# Exploring an antibody interface with CyaY

The target is the iron donor protein CyaY from Pseudomonadota.

Target sequence: MIESDFLQLTEKTFEEAEAFADANYPNSDSYREGNVLTIELEDGPSVVINRQEAMQEMWLAAPSGGFHFKHDADGSLRCTRDGVLFETYLQRALEGR

Starting antibody Fv, with heavy (HC) and light (LC) chains each numbered sequentially: VH: QVQLQQPGAELVMPGASVKLSCKASGYTSKYVESHWVKQRPGEGLEWIGEIFDAVKYFNDNQKFKGKATLTVDKSSSTAYMQLSSLTSEDSAVYYCARTDLYYSSTGGLDYWGQGTSVTVSS VL: DIQMTQSPSSLSASLGGKVTITCKASQDIYGEVAWYQHKPGKGPRLLIHYANYKAPGIPSRFSGSGSGRDYSFSISNLEPVDIATYYCLQYFGGNTFGAGTKLELK

In silico complex, binder last:
Amino acid sequence: MIESDFLQLTEKTFEEAEAFADANYPNSDSYREGNVLTIELEDGPSVVINRQEAMQEMWLAAPSGGFHFKHDADGSLRCTRDGVLFETYLQRALEGR
Amino acid sequence: QVQLQQPGAELVMPGASVKLSCKASGYTSKYVESHWVKQRPGEGLEWIGEIFDAVKYFNDNQKFKGKATLTVDKSSSTAYMQLSSLTSEDSAVYYCARTDLYYSSTGGLDYWGQGTSVTVSS
Amino acid sequence: DIQMTQSPSSLSASLGGKVTITCKASQDIYGEVAWYQHKPGKGPRLLIHYANYKAPGIPSRFSGSGSGRDYSFSISNLEPVDIATYYCLQYFGGNTFGAGTKLELK
């Protein structure tokens, strides 16, 4: 994948993650610092999402661990270990799973 | 550049505890993964555990369960490891290491201290 | 626990030469391996992360490769400053160092 496509897709992923948190966790704070997006829950741990430009990966960190994601041929962002969508991992992390 | 500062040496008595510190100087963020590593004389590196306090993630080597307790103080950019019930087998050099998701550009441990030499007296 | 079998335990090579060190994981680790240089009296230094990506400031004569369980690290055009012990580290599940490879120059 060329770098500009990766940056564009992942920027949309950051925006969608922020929107999801705002809509479903209204007392949360989300904020972006360069390649790092933090979602701070009111009564739970933070979830951290990191863009790794050199490896063309996104990384998600939560109490359950750290997970790596790459785009498949169709442009879906999937976990490198099990192929599950990034959005599913984000939802699990925010639910405390 | 971030530099990790560790005390050079600690002399401690058997059965006591010691709390090792690892203070960052320079620019750091709150997105720090801190790790601790042990090396006995003439031996290789042995991973002890990690803490990523921003997400309340902790993980340790089962060998060190109950031996090592990892904490961080965000206000001073300092990571700590407490070693309890010290024996001569705990005499080693202890390194701290970290990655900072904001300032680091790698997936590895790109910042290391020079190590603290712990000697458990007989 | 994921085991890392590092080979060889020591090697001796000539200036300007090339060496290769290997690590074999006890399971697939999907490229989640790093390589470190360690010199006495200093903290370890990250050379390679994610199997084949050089850390910032690392010379092009250092390289990494591999996939699945099998990973290699090479130093070409050896220099006196390369005398050190080298370690692989898997970070796929927990963290496990290889036993180390002590490099000496002839």

All structures and changes in binding described here are computed, not measured.

## 1. HC Tyr102Leu

HC Tyr102 rests against target Glu33. Does HC Tyr102Leu damage the interface?

Result: No, it is predicted to benefit binding, and this design becomes the current lead. Leucine keeps the contact and also reaches target Val36, probably a good partner for its branched, nonpolar side chain.

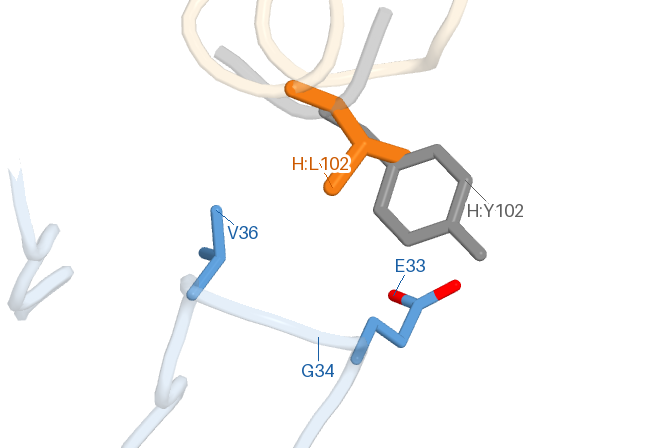
HC Tyr102Leu, with the old side chain gray, the new one orange, and target Glu33, Gly34 and Val36 blue. Only one of the repeated predictions is pictured each time, with dashes for its possible hydrogen bonds; the discussion ignores those that don't recur across predictions.

## 2. HC Val55Trp/LC Phe92Trp

HC Val55 nestles among target Ser46, Val47, Val48, Ala61 and Ala62. LC Phe92 lies against target Arg81 and forms a backbone hydrogen bond with it. Does HC Val55Trp/LC Phe92Trp improve binding, or is it a liability?

Result: It is a large predicted liability, and the lead stays. The complex can no longer be modelled confidently. Tryptophan may be too bulky for valine's niche, but neither substitution is tested alone.

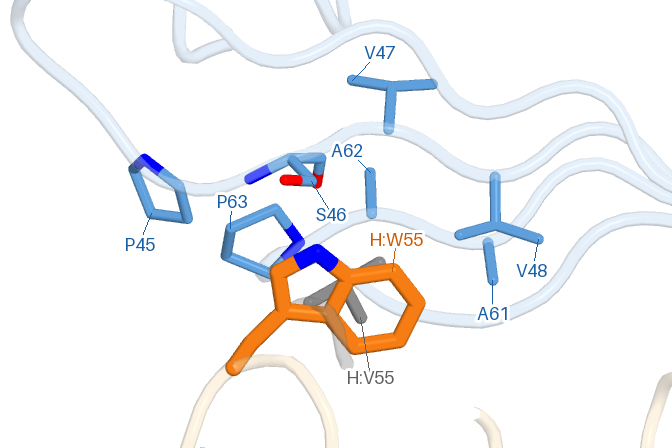
HC Val55Trp laid onto the earlier pose, near target Ser46, Val48 and Ala61.

## 3. HC Tyr31Leu

HC Tyr31 hydrogen-bonds to target Glu33 and Thr38 and touches Glu33, Val36 and Val48. Does HC Tyr31Leu impair binding?

Result: No, predicted binding is about the same, and the lead is unchanged. Leucine keeps only the Val36 contact. HC Lys30 also loses its hydrogen bond to target Tyr31, and HC Val55 leaves target Val47. A new backbone hydrogen bond between HC Ala54 and target Ser46 may compensate.

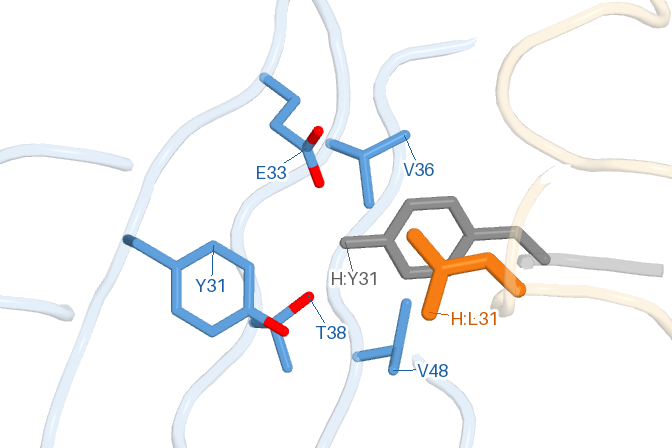
HC Tyr31Leu beside target Tyr31, Glu33, Val36, Thr38 and Val48.

## 4. HC Tyr31Ser/Phe52Leu

HC Tyr31 spans the same patch around target Val36, while HC Phe52 touches target Ala61. How does predicted affinity change with HC Tyr31Ser/Phe52Leu?

Result: Predicted affinity falls sharply, so both are dropped. Serine only grazes target Thr38 and Val48, and leucine scarcely reaches Ala61. The smaller side chains probably leave gaps, though their shares of the loss cannot be separated.

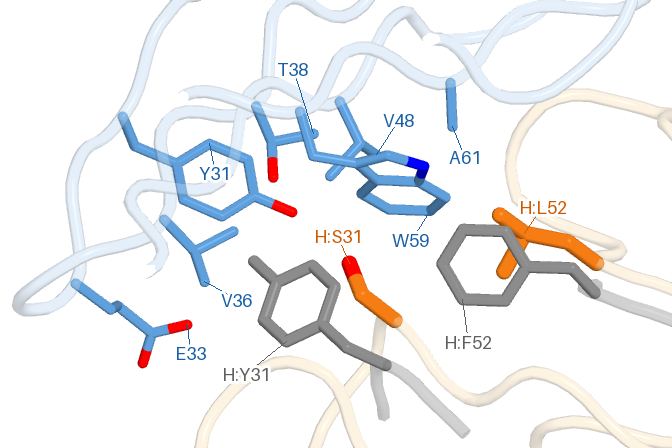
HC Tyr31Ser/Phe52Leu with target Glu33, Thr38, Val48, Trp59 and Ala61.

## 5. HC Leu101Asn

HC Leu101 sits against target Asn50 and Trp59. Would HC Leu101Asn bind better or worse than the current lead?

Result: Far worse, by prediction, so leucine stays. Asparagine finds no lasting contact with the target. It is similar in size but polar, which suggests that the surface by Trp59 needs a nonpolar partner.

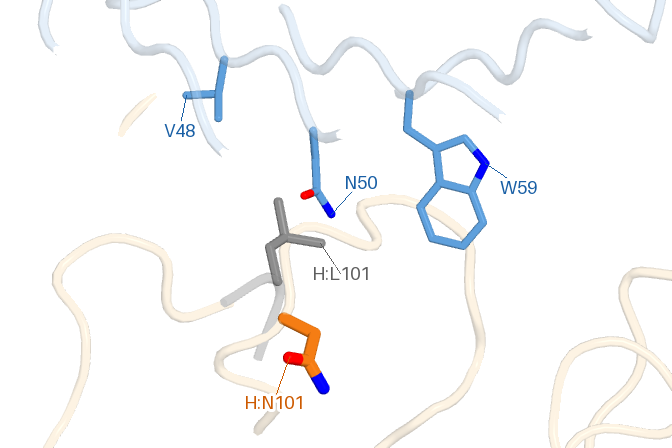
HC Leu101Asn near target Val48, Asn50 and Trp59.

## 6. HC Tyr31Leu/Val55Lys

HC Tyr31 and Val55 both touch target Val48, with the valine also meeting Ala61 and Ala62. Can you tell whether HC Tyr31Leu/Val55Lys improves affinity?

Result: Computed affinity drops steeply, and the pair is discarded. No reliable binding arrangement emerges. Since HC Tyr31Leu alone is neutral, lysine is the likely cause, perhaps because it brings a long, charged side chain into a snug, largely nonpolar site.

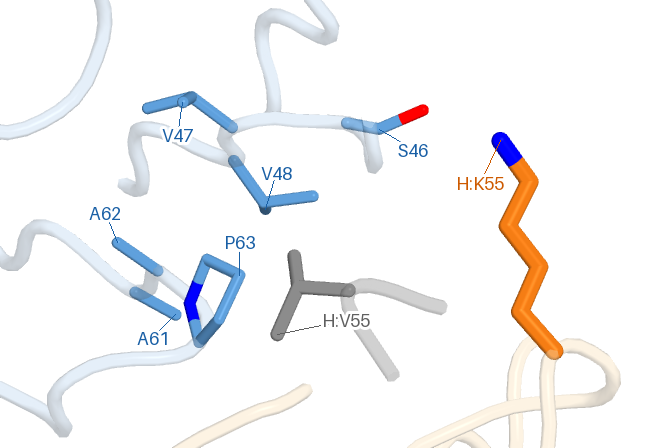
HC Val55Lys laid onto the earlier pose, near target Val48, Ala61 and Ala62.

## 7. HC Ala54Leu/Tyr57Leu

HC Ala54 only brushes target Ser46 and Val48, while HC Tyr57 lies along target Pro63, Ser64 and Gly65. Does HC Ala54Leu/Tyr57Leu damage the interface?

Result: No, binding is expected to benefit, and both substitutions enter the lead. HC Leu54 presses against target Ser46 and Val48 and makes a backbone-to-backbone hydrogen bond with Ser46. HC Leu57 still touches target Pro63 and Gly65. Fuller packing at HC position 54 may explain the gain, but the credit belongs to the pair.

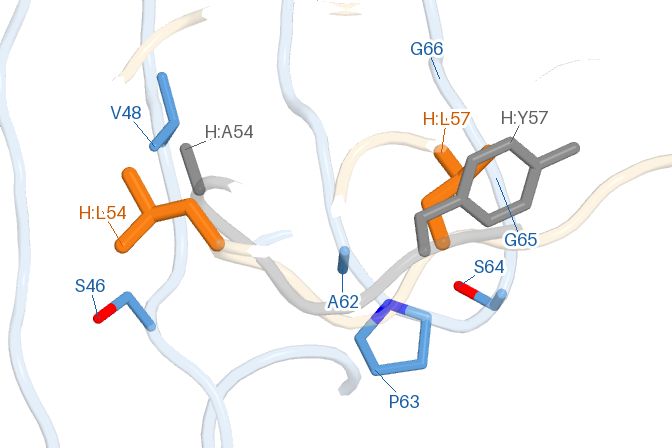
HC Ala54Leu/Tyr57Leu with target Ser46, Val48, Pro63, Ser64 and Gly65.

## 8. HC Lys56Glu

HC Lys56 leans on target Pro45. Is HC Lys56Glu an improvement or a liability?

Result: It is a serious predicted liability, so lysine remains. Glutamate holds no stable contact, and HC Leu57, Leu101 and Leu102 each lose some packing. It may lack the reach of lysine's hydrocarbon stem, and its negative charge may suit this acidic target poorly.

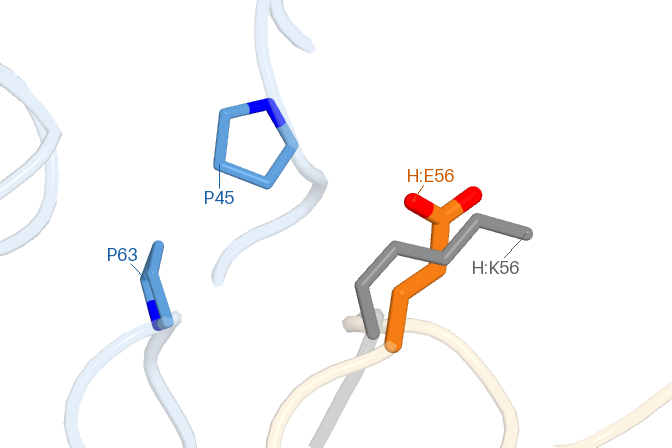
HC Lys56Glu near target Pro45 and Pro63.

## 9. HC Gly107Phe

HC Gly107 makes only glancing contact with target Met55. Does HC Gly107Phe impair binding?

Result: No, it improves modelled binding and joins the lead. Phenylalanine meets target Gln52, Met55, Trp59 and His68. Its ring probably fills space that glycine leaves open, with methionine and the aromatic side chains offering good packing surfaces.

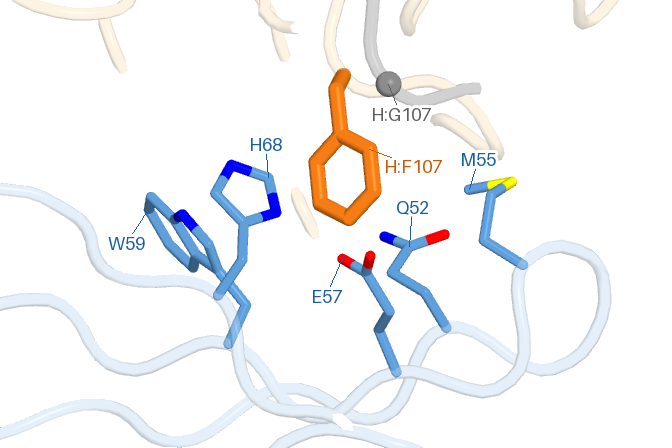
HC Gly107Phe among target Gln52, Met55, Glu57, Trp59 and His68.

## 10. HC Ser104Pro

HC Ser104 has no persistent contact with the target. What happens to predicted affinity with HC Ser104Pro?

Result: Predicted affinity falls, and serine is kept. Proline does not engage the target either, but HC Leu101 loses contact with target Asn50. Proline's restricted backbone may reshape the loop that carries both binder residues.

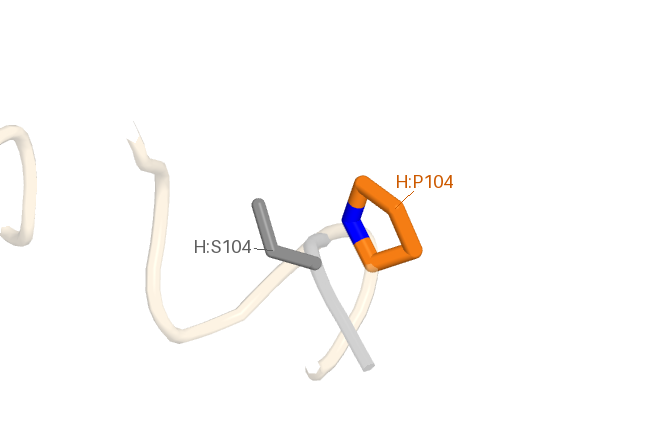
HC Ser104Pro, with no target residue close enough to draw.

## 11. HC Phe52Tyr

In the current lead, HC Phe52 touches target Trp59 and Ala61. Would HC Phe52Tyr bind better or worse?

Result: It is predicted to bind worse and is set aside. Tyrosine keeps both contacts, while HC Leu102 loses target Val36. The local contacts do not explain the decline, though burying a hydroxyl could carry a cost.

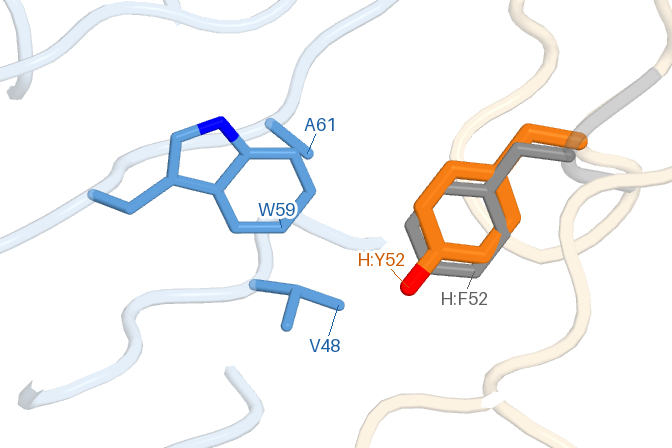
HC Phe52Tyr beside target Val48, Trp59 and Ala61.

## 12. LC Glu32Asp

LC Glu32 forms a salt bridge with target Arg81 and rests against His68. Does LC Glu32Asp improve affinity?

Result: No, computed affinity drops, so glutamate stays. Aspartate loses the salt bridge and hardly meets His68. The charge is the same, but the side chain is one methylene shorter and apparently cannot reach.

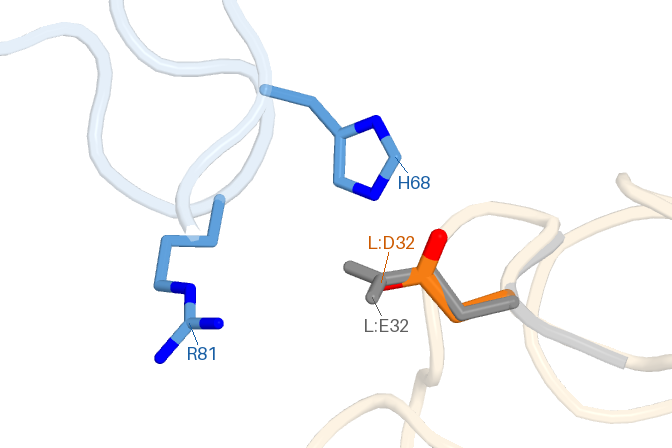
LC Glu32Asp with target His68 and Arg81.

## 13. LC Tyr30Phe

LC Tyr30 lies against target Arg81. Does LC Tyr30Phe damage the interface?

Result: No, binding is expected to hold, and the lead is unchanged. Phenylalanine preserves the Arg81 contact, although HC Leu102 loses target Val36. The hydroxyl seems dispensable here.

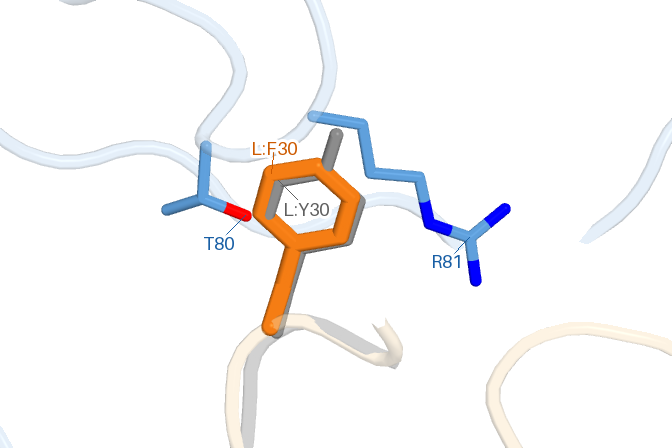
LC Tyr30Phe beside target Thr80 and Arg81.

## 14. HC Ser104Pro/LC Gly93Glu

Neither HC Ser104 nor LC Gly93 consistently touches the target. Does HC Ser104Pro/LC Gly93Glu improve binding, or is it a liability?

Result: It is a predicted liability, and neither is adopted. LC Glu93 gains packing and a salt bridge with target Arg81, but LC Glu32 loses its own bridge and sits near the like-charged target Glu57. The new bridge may merely replace the old one. Because the proline is unfavorable alone, the glutamate's own effect remains uncertain.

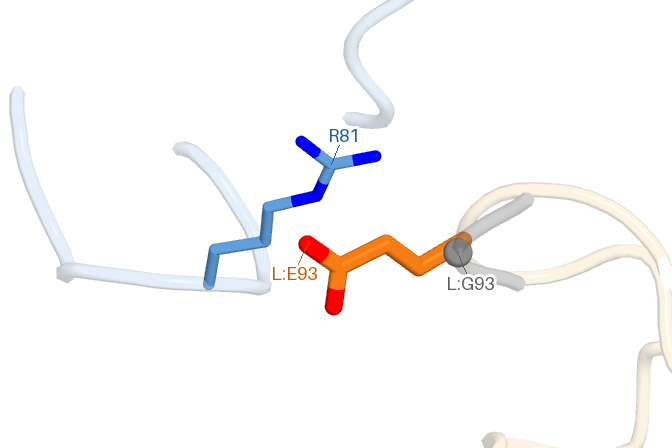
LC Gly93Glu near target Arg81, with the old binder laid onto the new pose.

## 15. LC Tyr30His

LC Tyr30 still rests on target Arg81. Does LC Tyr30His impair binding?

Result: No, predicted binding is about the same, and the lead keeps tyrosine. Histidine retains the contact and adds a hydrogen bond to the backbone of target Thr80. Tyrosine, phenylalanine and histidine fare alike, suggesting that a flat ring is sufficient.

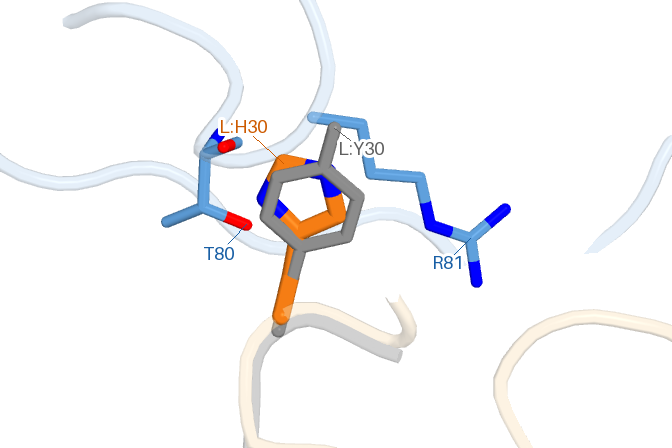
LC Tyr30His beside target Thr80 and Arg81.

## What the predictions favor

The best overall is design 9, carrying HC Ala54Leu/Tyr57Leu/Tyr102Leu/Gly107Phe. It is predicted to bind far better than the starting antibody, and its interface is modelled with confidence.

Final sequence: VH: QVQLQQPGAELVMPGASVKLSCKASGYTSKYVESHWVKQRPGEGLEWIGEIFDLVKLFNDNQKFKGKATLTVDKSSSTAYMQLSSLTSEDSAVYYCARTDLLYSSTFGLDYWGQGTSVTVSS VL: DIQMTQSPSSLSASLGGKVTITCKASQDIYGEVAWYQHKPGKGPRLLIHYANYKAPGIPSRFSGSGSGRDYSFSISNLEPVDIATYYCLQYFGGNTFGAGTKLELK

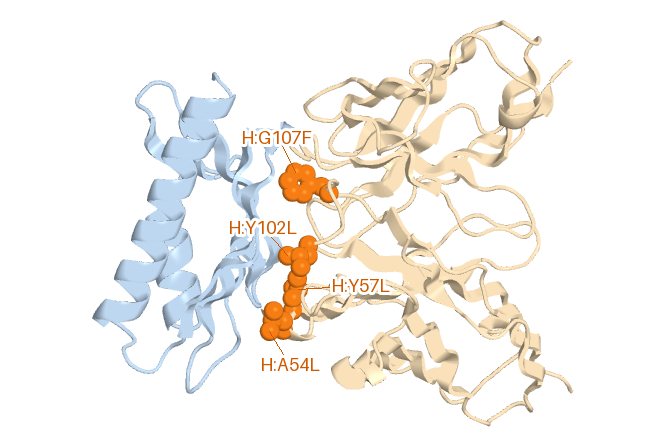
The final complex, with the target pale blue, the binder pale orange and the substituted side chains as orange spheres.

The predictions favor nonpolar side chains across the target's strands: HC Leu102 at Val36, HC Leu54 and a compact Val55 at Val48, and HC Phe52, Leu101 and Phe107 around Trp59. The support for HC Leu54 comes only in combination with HC Leu57.

Around this core, they favor long charged side chains, with HC Lys56 against target Pro45 and LC Glu32 bridging to target Arg81. HC Lys30 pairs with target Glu40, and LC Phe92 meets target Arg81, though neither is varied alone. There is more freedom at HC position 31, which accepts tyrosine or leucine, and at LC position 30, which accepts each ring tried.

The predictions argue against added polarity at HC positions 52 and 101, an acid at HC 56, proline at HC 104 and a shorter acid at LC 32. Paired substitutions also suggest avoiding bulk or charge at HC 55, and shrinking HC 31 and 52 together.